Editing a minibinder against an AraC family regulator

The target is an AraC family transcriptional regulator from Enterobacterales, possibly a single domain of it.

Target sequence: MKIYNNELLGIFSLQEVLSIASNIEISNAMLILPIIFHKKSLDYLAHKRTNTLSFQDLLLTKPEIIVSINKRFYNFLPSSVNCVSLCLENGIAELQHGKLAFKKKLILDNAIPFIGKRAVKIQAASINVARLLLEEPHNIYDICGVRL

Starting binder: MDLEEFKRVKKLLYRAKRMKGGSEELTFEDLVELVKTLTPEERKLFKKFLKALGMEELWEEMVEEVKKQE

Modelled complex:
Amino acid sequence: MKIYNNELLGIFSLQEVLSIASNIEISNAMLILPIIFHKKSLDYLAHKRTNTLSFQDLLLTKPEIIVSINKRFYNFLPSSVNCVSLCLENGIAELQHGKLAFKKKLILDNAIPFIGKRAVKIQAASINVARLLLEEPHNIYDICGVRL
Amino acid sequence: MDLEEFKRVKKLLYRAKRMKGGSEELTFEDLVELVKTLTPEERKLFKKFLKALGMEELWEEMVEEVKKQE
């Protein structure tokens, strides 16, 4: 429908990705919302047969996901920081030496119908997003064109 | 950075959105405008945030752009 930047969807996105990755660099966490709240990225990464290994692989196979991520990084930066803060406050995650570490799920699967159909896609995409974001930040940011 | 610092960075970033009028996409130029409004304490915090993201060069570019506009 309309809004990809809902706080509940943002927190759910962070939760689902972190629950698979266990921990990620905090800089990489700033990319969760830019990726998930982009329709083409979400649709591709949620597809059952998608087996994304790296951002370099994405650049070669689906460059349209990558080319606008720098703009989306800035657009989502306030929301990303807000949602990280909420995950920390609610015990979904904790900070460990520059990493965001998963602690527990707050939003359980039985809540998904009340969140909406995008939550189903977000959950389906989460393994591919987690895999992408376990890479070193400087490699990701170089490929994505976000200035370091 | 700890949770309290993250919450303070959140407030700064939302200030930048309010300065722009709320509905338009946030850009590098909007962050340059934000930097112009920061107290010395807020500058240290925002630099610390960008450094935590590995973006020290971006911070330097913002500061240089502020100086060019003075």

Every structure here is computed, and every statement about binding is a prediction, not a measurement.

Round 1 edits the starting binder, our first template. Its loop residue E25 forms a salt bridge with target K71 and rests against N75. Would E25L strengthen the binder's grip?

Prediction: No, the grip weakens. Leucine still meets N75 but cannot pair with a lysine, so the lost salt bridge is the likely cost.

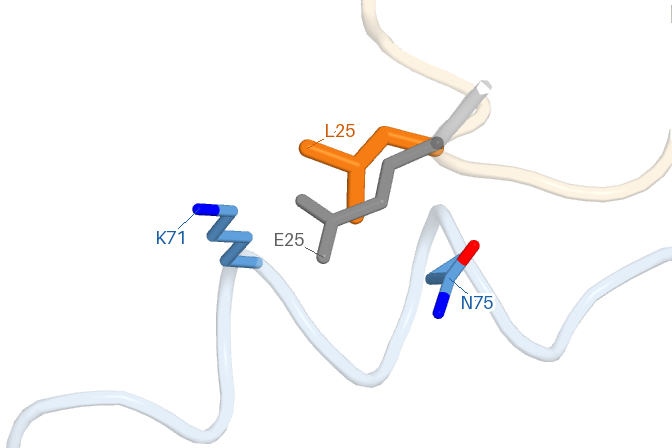
E25L beside target K71 and N75, with the old side chain gray, the new one orange and target residues blue. Each close-up shows one of several predicted models, with close polar atoms joined by dashes; the discussion ignores those that don't recur across predictions.

In round 2, the binder's F6, on helix 1, lies against target I26 and V84. In which direction does F6L push binding?

Prediction: Sharply upward, and this variant becomes the template. Leucine lightly brushes target I26, V81, V84, S85, L88 and L95. Perhaps this largely hydrophobic patch accommodates a branched side chain more easily than a bulky ring.

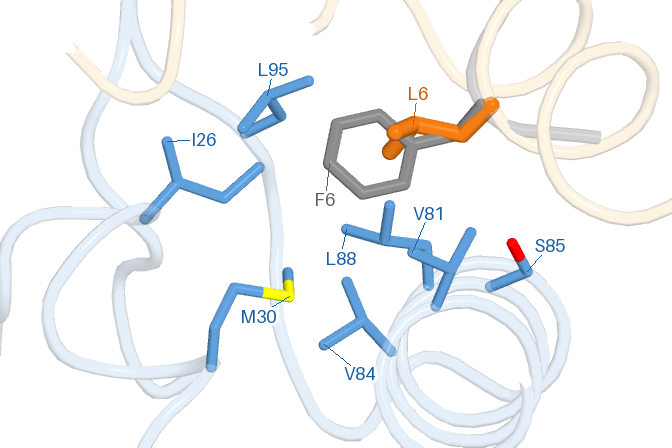
F6L among target I26, V81, V84, S85, L88 and L95.

Round 3 takes binder Y14, on helix 1, which leans on target P78. Which binds more tightly, the Y14K variant or the template?

Prediction: The template, by a wide margin. Lysine finds no lasting contact. Aromatic faces stack well on proline, and a flexible, charged chain is probably a poor substitute.

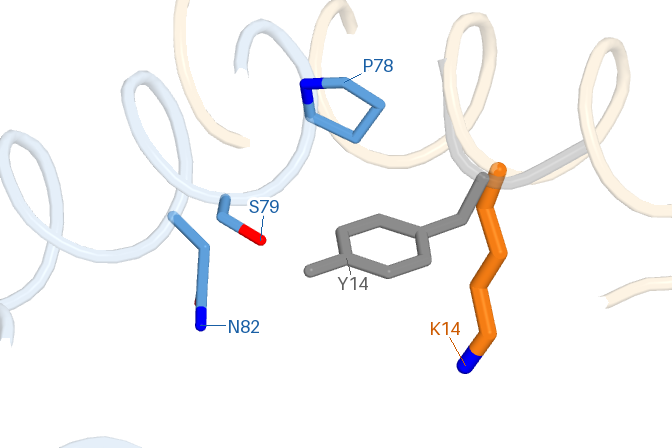
Y14K near target P78, S79 and N82.

In round 4, the binder's first residue, M1, grazes target L95. How does affinity change with M1E?

Prediction: It falls steeply. Glutamate loses touch with the target, although binder D2 now meets L95 and L6 settles against V81 and V84. A charge may be unwelcome near this hydrophobic patch, but so faint a lost contact hardly explains the size of the drop.

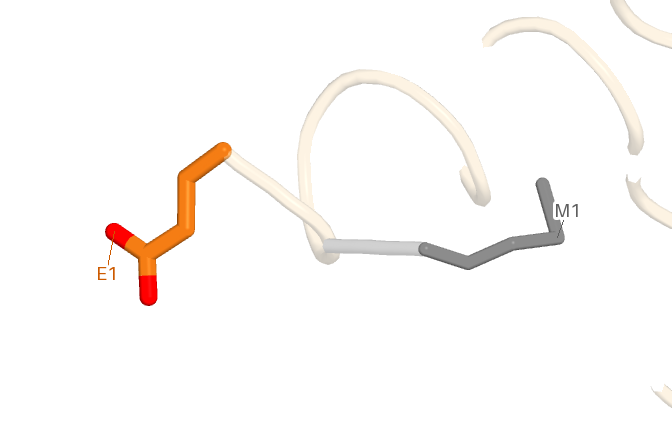
M1E, with the old binder laid onto the new pose and no target residue near enough to draw.

Round 5 concerns binder E61, on helix 4, which forms a salt bridge with target R147. Does E61S weaken the interaction?

Prediction: Yes, it does. Serine holds no steady contact, and binder L53 also loses target I26. Short and neutral, serine presumably cannot replace the charge pair.

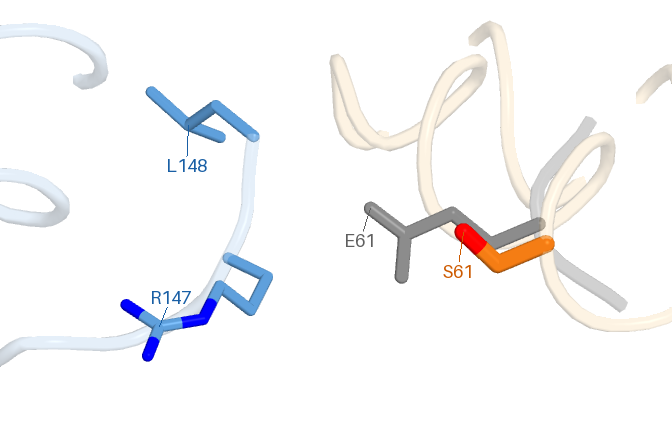
E61S near target R147 and L148.

In round 6, binder L13, on helix 1, nestles against target L77, P78 and V81. Would you expect L13I to help the binder engage?

Prediction: No, it should hinder engagement badly. Isoleucine meets the same residues, and binder L6 and K10 gain contacts around target V81, but binder F49 loses target L77. Branching closer to the backbone may disturb a snug fit shared with neighboring side chains.

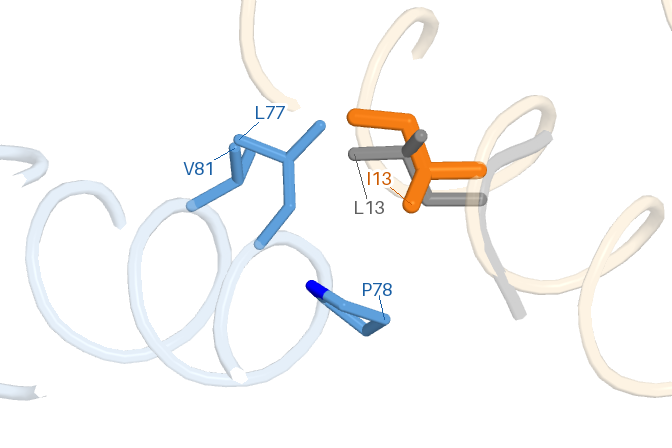
L13I against target L77, P78 and V81.

Round 7 returns to binder M1 and its faint contact with target L95. Would M1F strengthen the grip?

Prediction: No, it weakens it. Phenylalanine also just skims L95, while binder L6 settles against target V81 and V84. The contacts offer no clear explanation, but hydrophobicity alone seems insufficient to replace methionine.

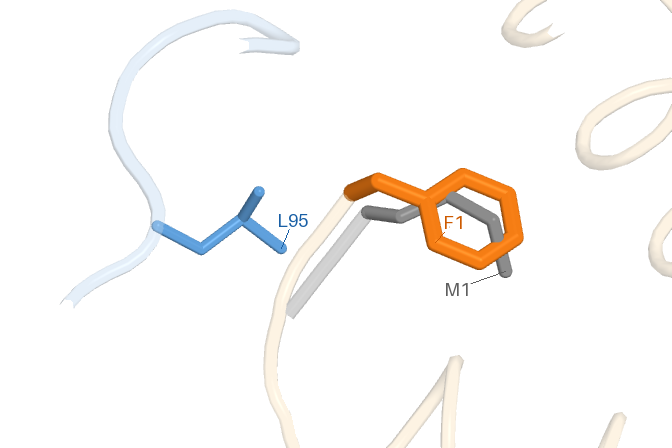
M1F beside target L95.

Round 8 changes binder V9, which grazes target V81 from helix 1, and M55, a loop residue lying against target F73 and Y141. In which direction does V9W+M55Y push binding?

Prediction: Far downward. The binder can no longer be placed reliably on the target. Both edits add bulk and may cause crowding, but we cannot tell which is responsible.

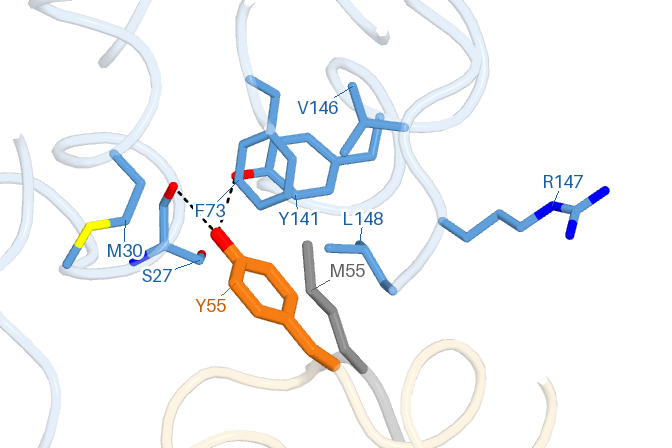
M55Y, with nearby target residues including F73, Y141 and L148.

In round 9, binder L58, on helix 4, contacts target Y74. Which binds more tightly, the L58Y variant or the template?

Prediction: Neither; they look about equivalent, and the template stays. Tyrosine lies against target R147 and L148 instead of Y74, possibly trading one contact surface for another of similar worth.

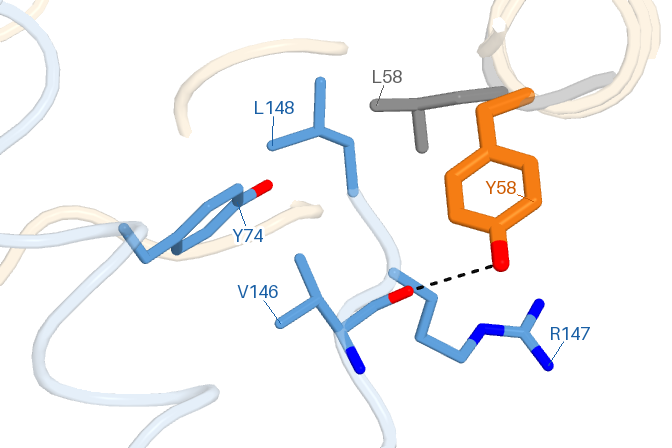
L58Y near target Y74, R147 and L148.

Round 10 takes binder T27, a loop residue with no persistent target contact. What does T27D do to affinity?

Prediction: Affinity rises, and this variant becomes the template. Aspartate has no steady partner on the target either, so contacts do not explain the gain. It sits just before helix 2, where its negative charge could cap and stabilize the start of the helix.

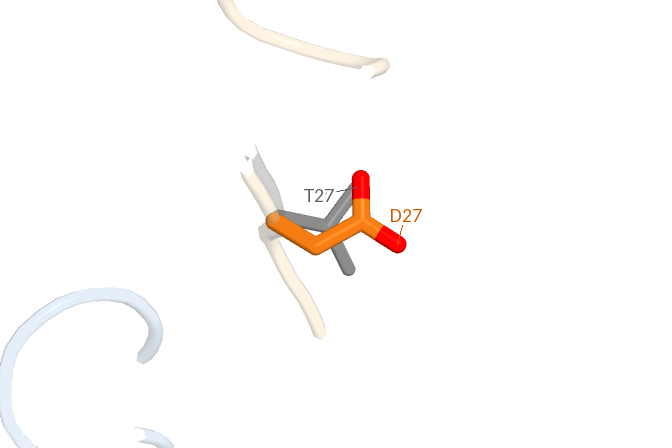
T27D, with no target residue close enough to be drawn.

In round 11, binder E33, on helix 2, likewise has no regular contact with the target. Does E33Q weaken the interaction?

Prediction: No, it is essentially unaffected, and we keep the template. Glutamine also stays clear of the target, suggesting that this charge matters little.

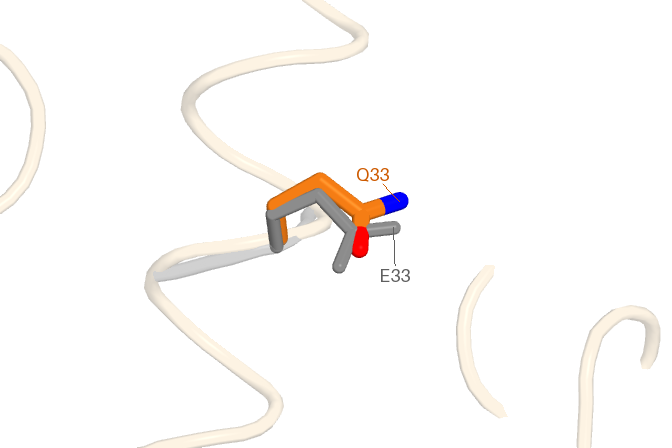
E33Q, shown without target residues because none lies nearby.

Round 12 moves to binder F28, on helix 2, which has no lasting hold on the target. Should F28K help the binder engage?

Prediction: No, engagement seems about the same, so the edit is set aside. Lysine does reach target Y74, but an added contact need not be an improvement; giving up the phenyl ring may offset it.

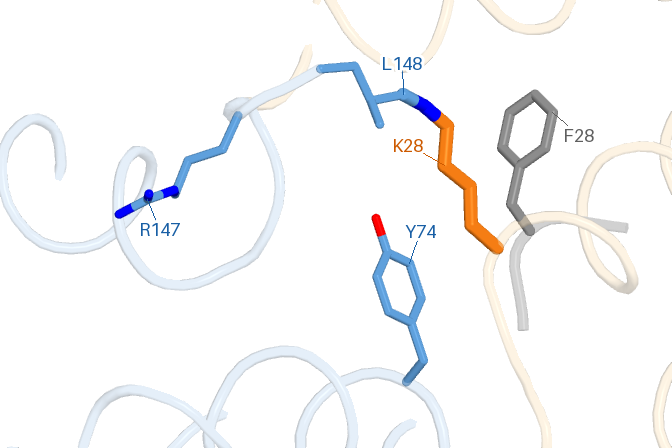
F28K near target Y74, R147 and L148.

In round 13, binder L53, on helix 3, sits against target I26, S27 and M30. Would L53H tighten the grip?

Prediction: No, the grip weakens greatly, and no trustworthy arrangement of the complex emerges. Histidine's polar ring probably suits the greasy surface of I26 and M30 poorly.

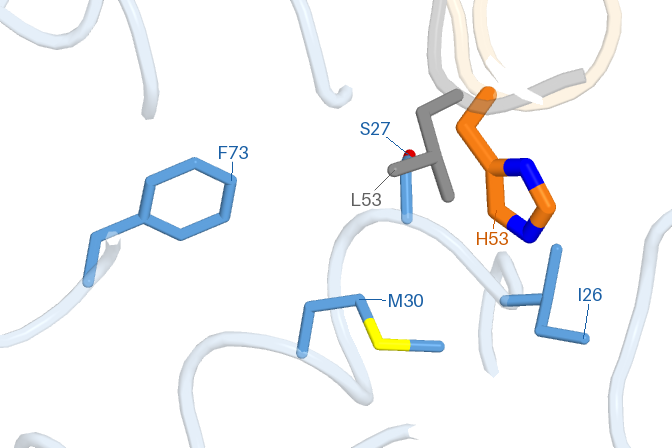
L53H beside target I26, S27, M30 and F73.

Round 14 alters binder L6, which brushes the patch around target V84, and E57, which grazes target L148 from helix 4. Which way does L6A+E57D push binding?

Prediction: Downward. Alanine only skims target V81 and S85, while aspartate meets R147 and L148 and forms a salt bridge with R147. Elsewhere, binder F28 gains target Y74, M55 takes over target S27 from L53, and F49 loses target L77. Alanine may underfill its patch, but neither edit is tested alone.

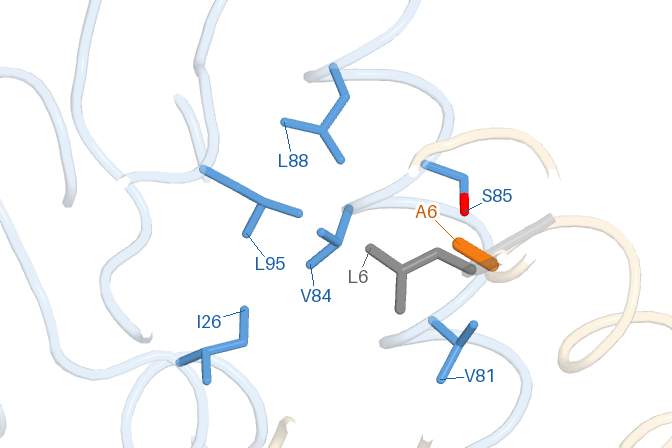
L6A among target I26, V81, V84, S85, L88 and L95.

Round 15 revisits binder Y14, which in this template touches target P78 and N82. Which binds more tightly, the Y14F variant or the template?

Prediction: Neither has a clear edge, and tyrosine stays. Phenylalanine keeps the same contacts. Together with Y14K, this suggests that the ring matters and the hydroxyl is dispensable.

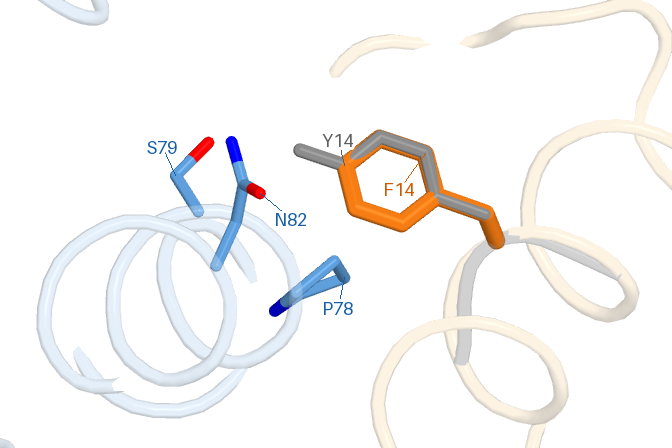
Y14F near target P78, S79 and N82.

In round 16, binder E57 lightly touches target L148, and its neighbor L58 rests on target Y74. How does affinity change with E57A+L58V?

Prediction: It rises, and both edits enter the template. Alanine still grazes L148, while valine lies against target R147. Smaller side chains may seat helix 4 more comfortably beside this target loop, though the credit belongs to the pair.

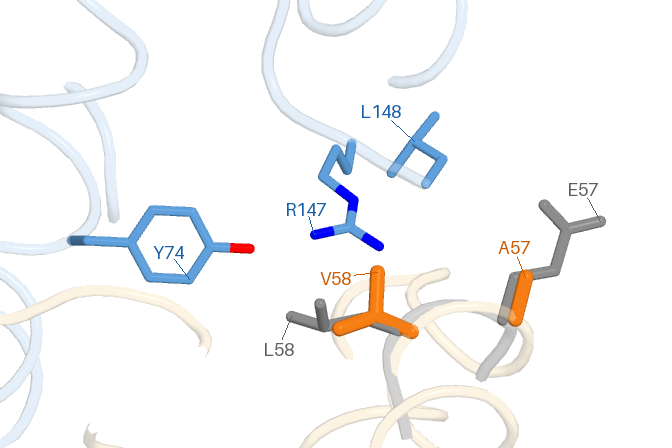
E57A+L58V near target Y74, R147 and L148.

The best design overall carries F6L+T27D+E57A+L58V. It is predicted to bind far better than the starting binder, with a confidently modelled interface.

Final binder: MDLEELKRVKKLLYRAKRMKGGSEELDFEDLVELVKTLTPEERKLFKKFLKALGMEAVWEEMVEEVKKQE

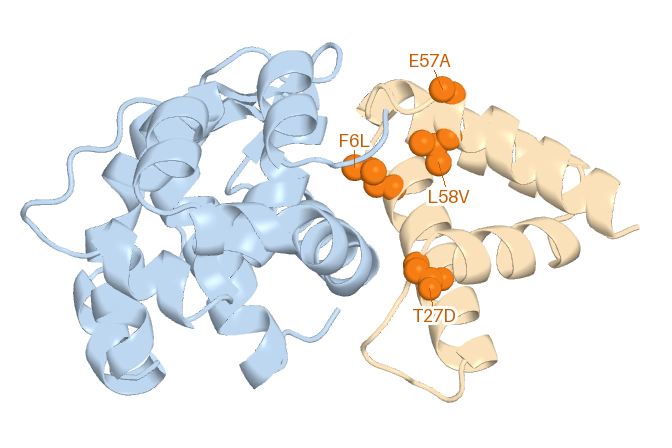
The final complex, with the target pale blue, the binder pale orange and side chains that differ from the start as orange spheres.

So what does this target want? The predictions favor well-fitted hydrophobic side chains on its helices: leucine at binder position 6 near target I26, leucine at 13 against L77, P78 and V81, an aromatic ring at 14 over P78, and leucine at 53 against I26 and M30. Binder L3, L31 and F49 add modelled packing but are never varied.

They also favor glutamates at binder positions 25 and 61, paired with target K71 and R147; the salt bridge from binder K7 to target E89 remains untested. Methionine at binder position 1, aspartate at 27, and alanine at 57 together with valine at 58 are preferred for less certain reasons.

The predictions argue against removing the acids at 25 and 61, putting lysine at 14 or histidine at 53, and enlarging 9 and 55 together. Shape appears to count as much as hydrophobicity, since phenylalanine at 6 and even isoleucine at 13 fare far worse than leucine.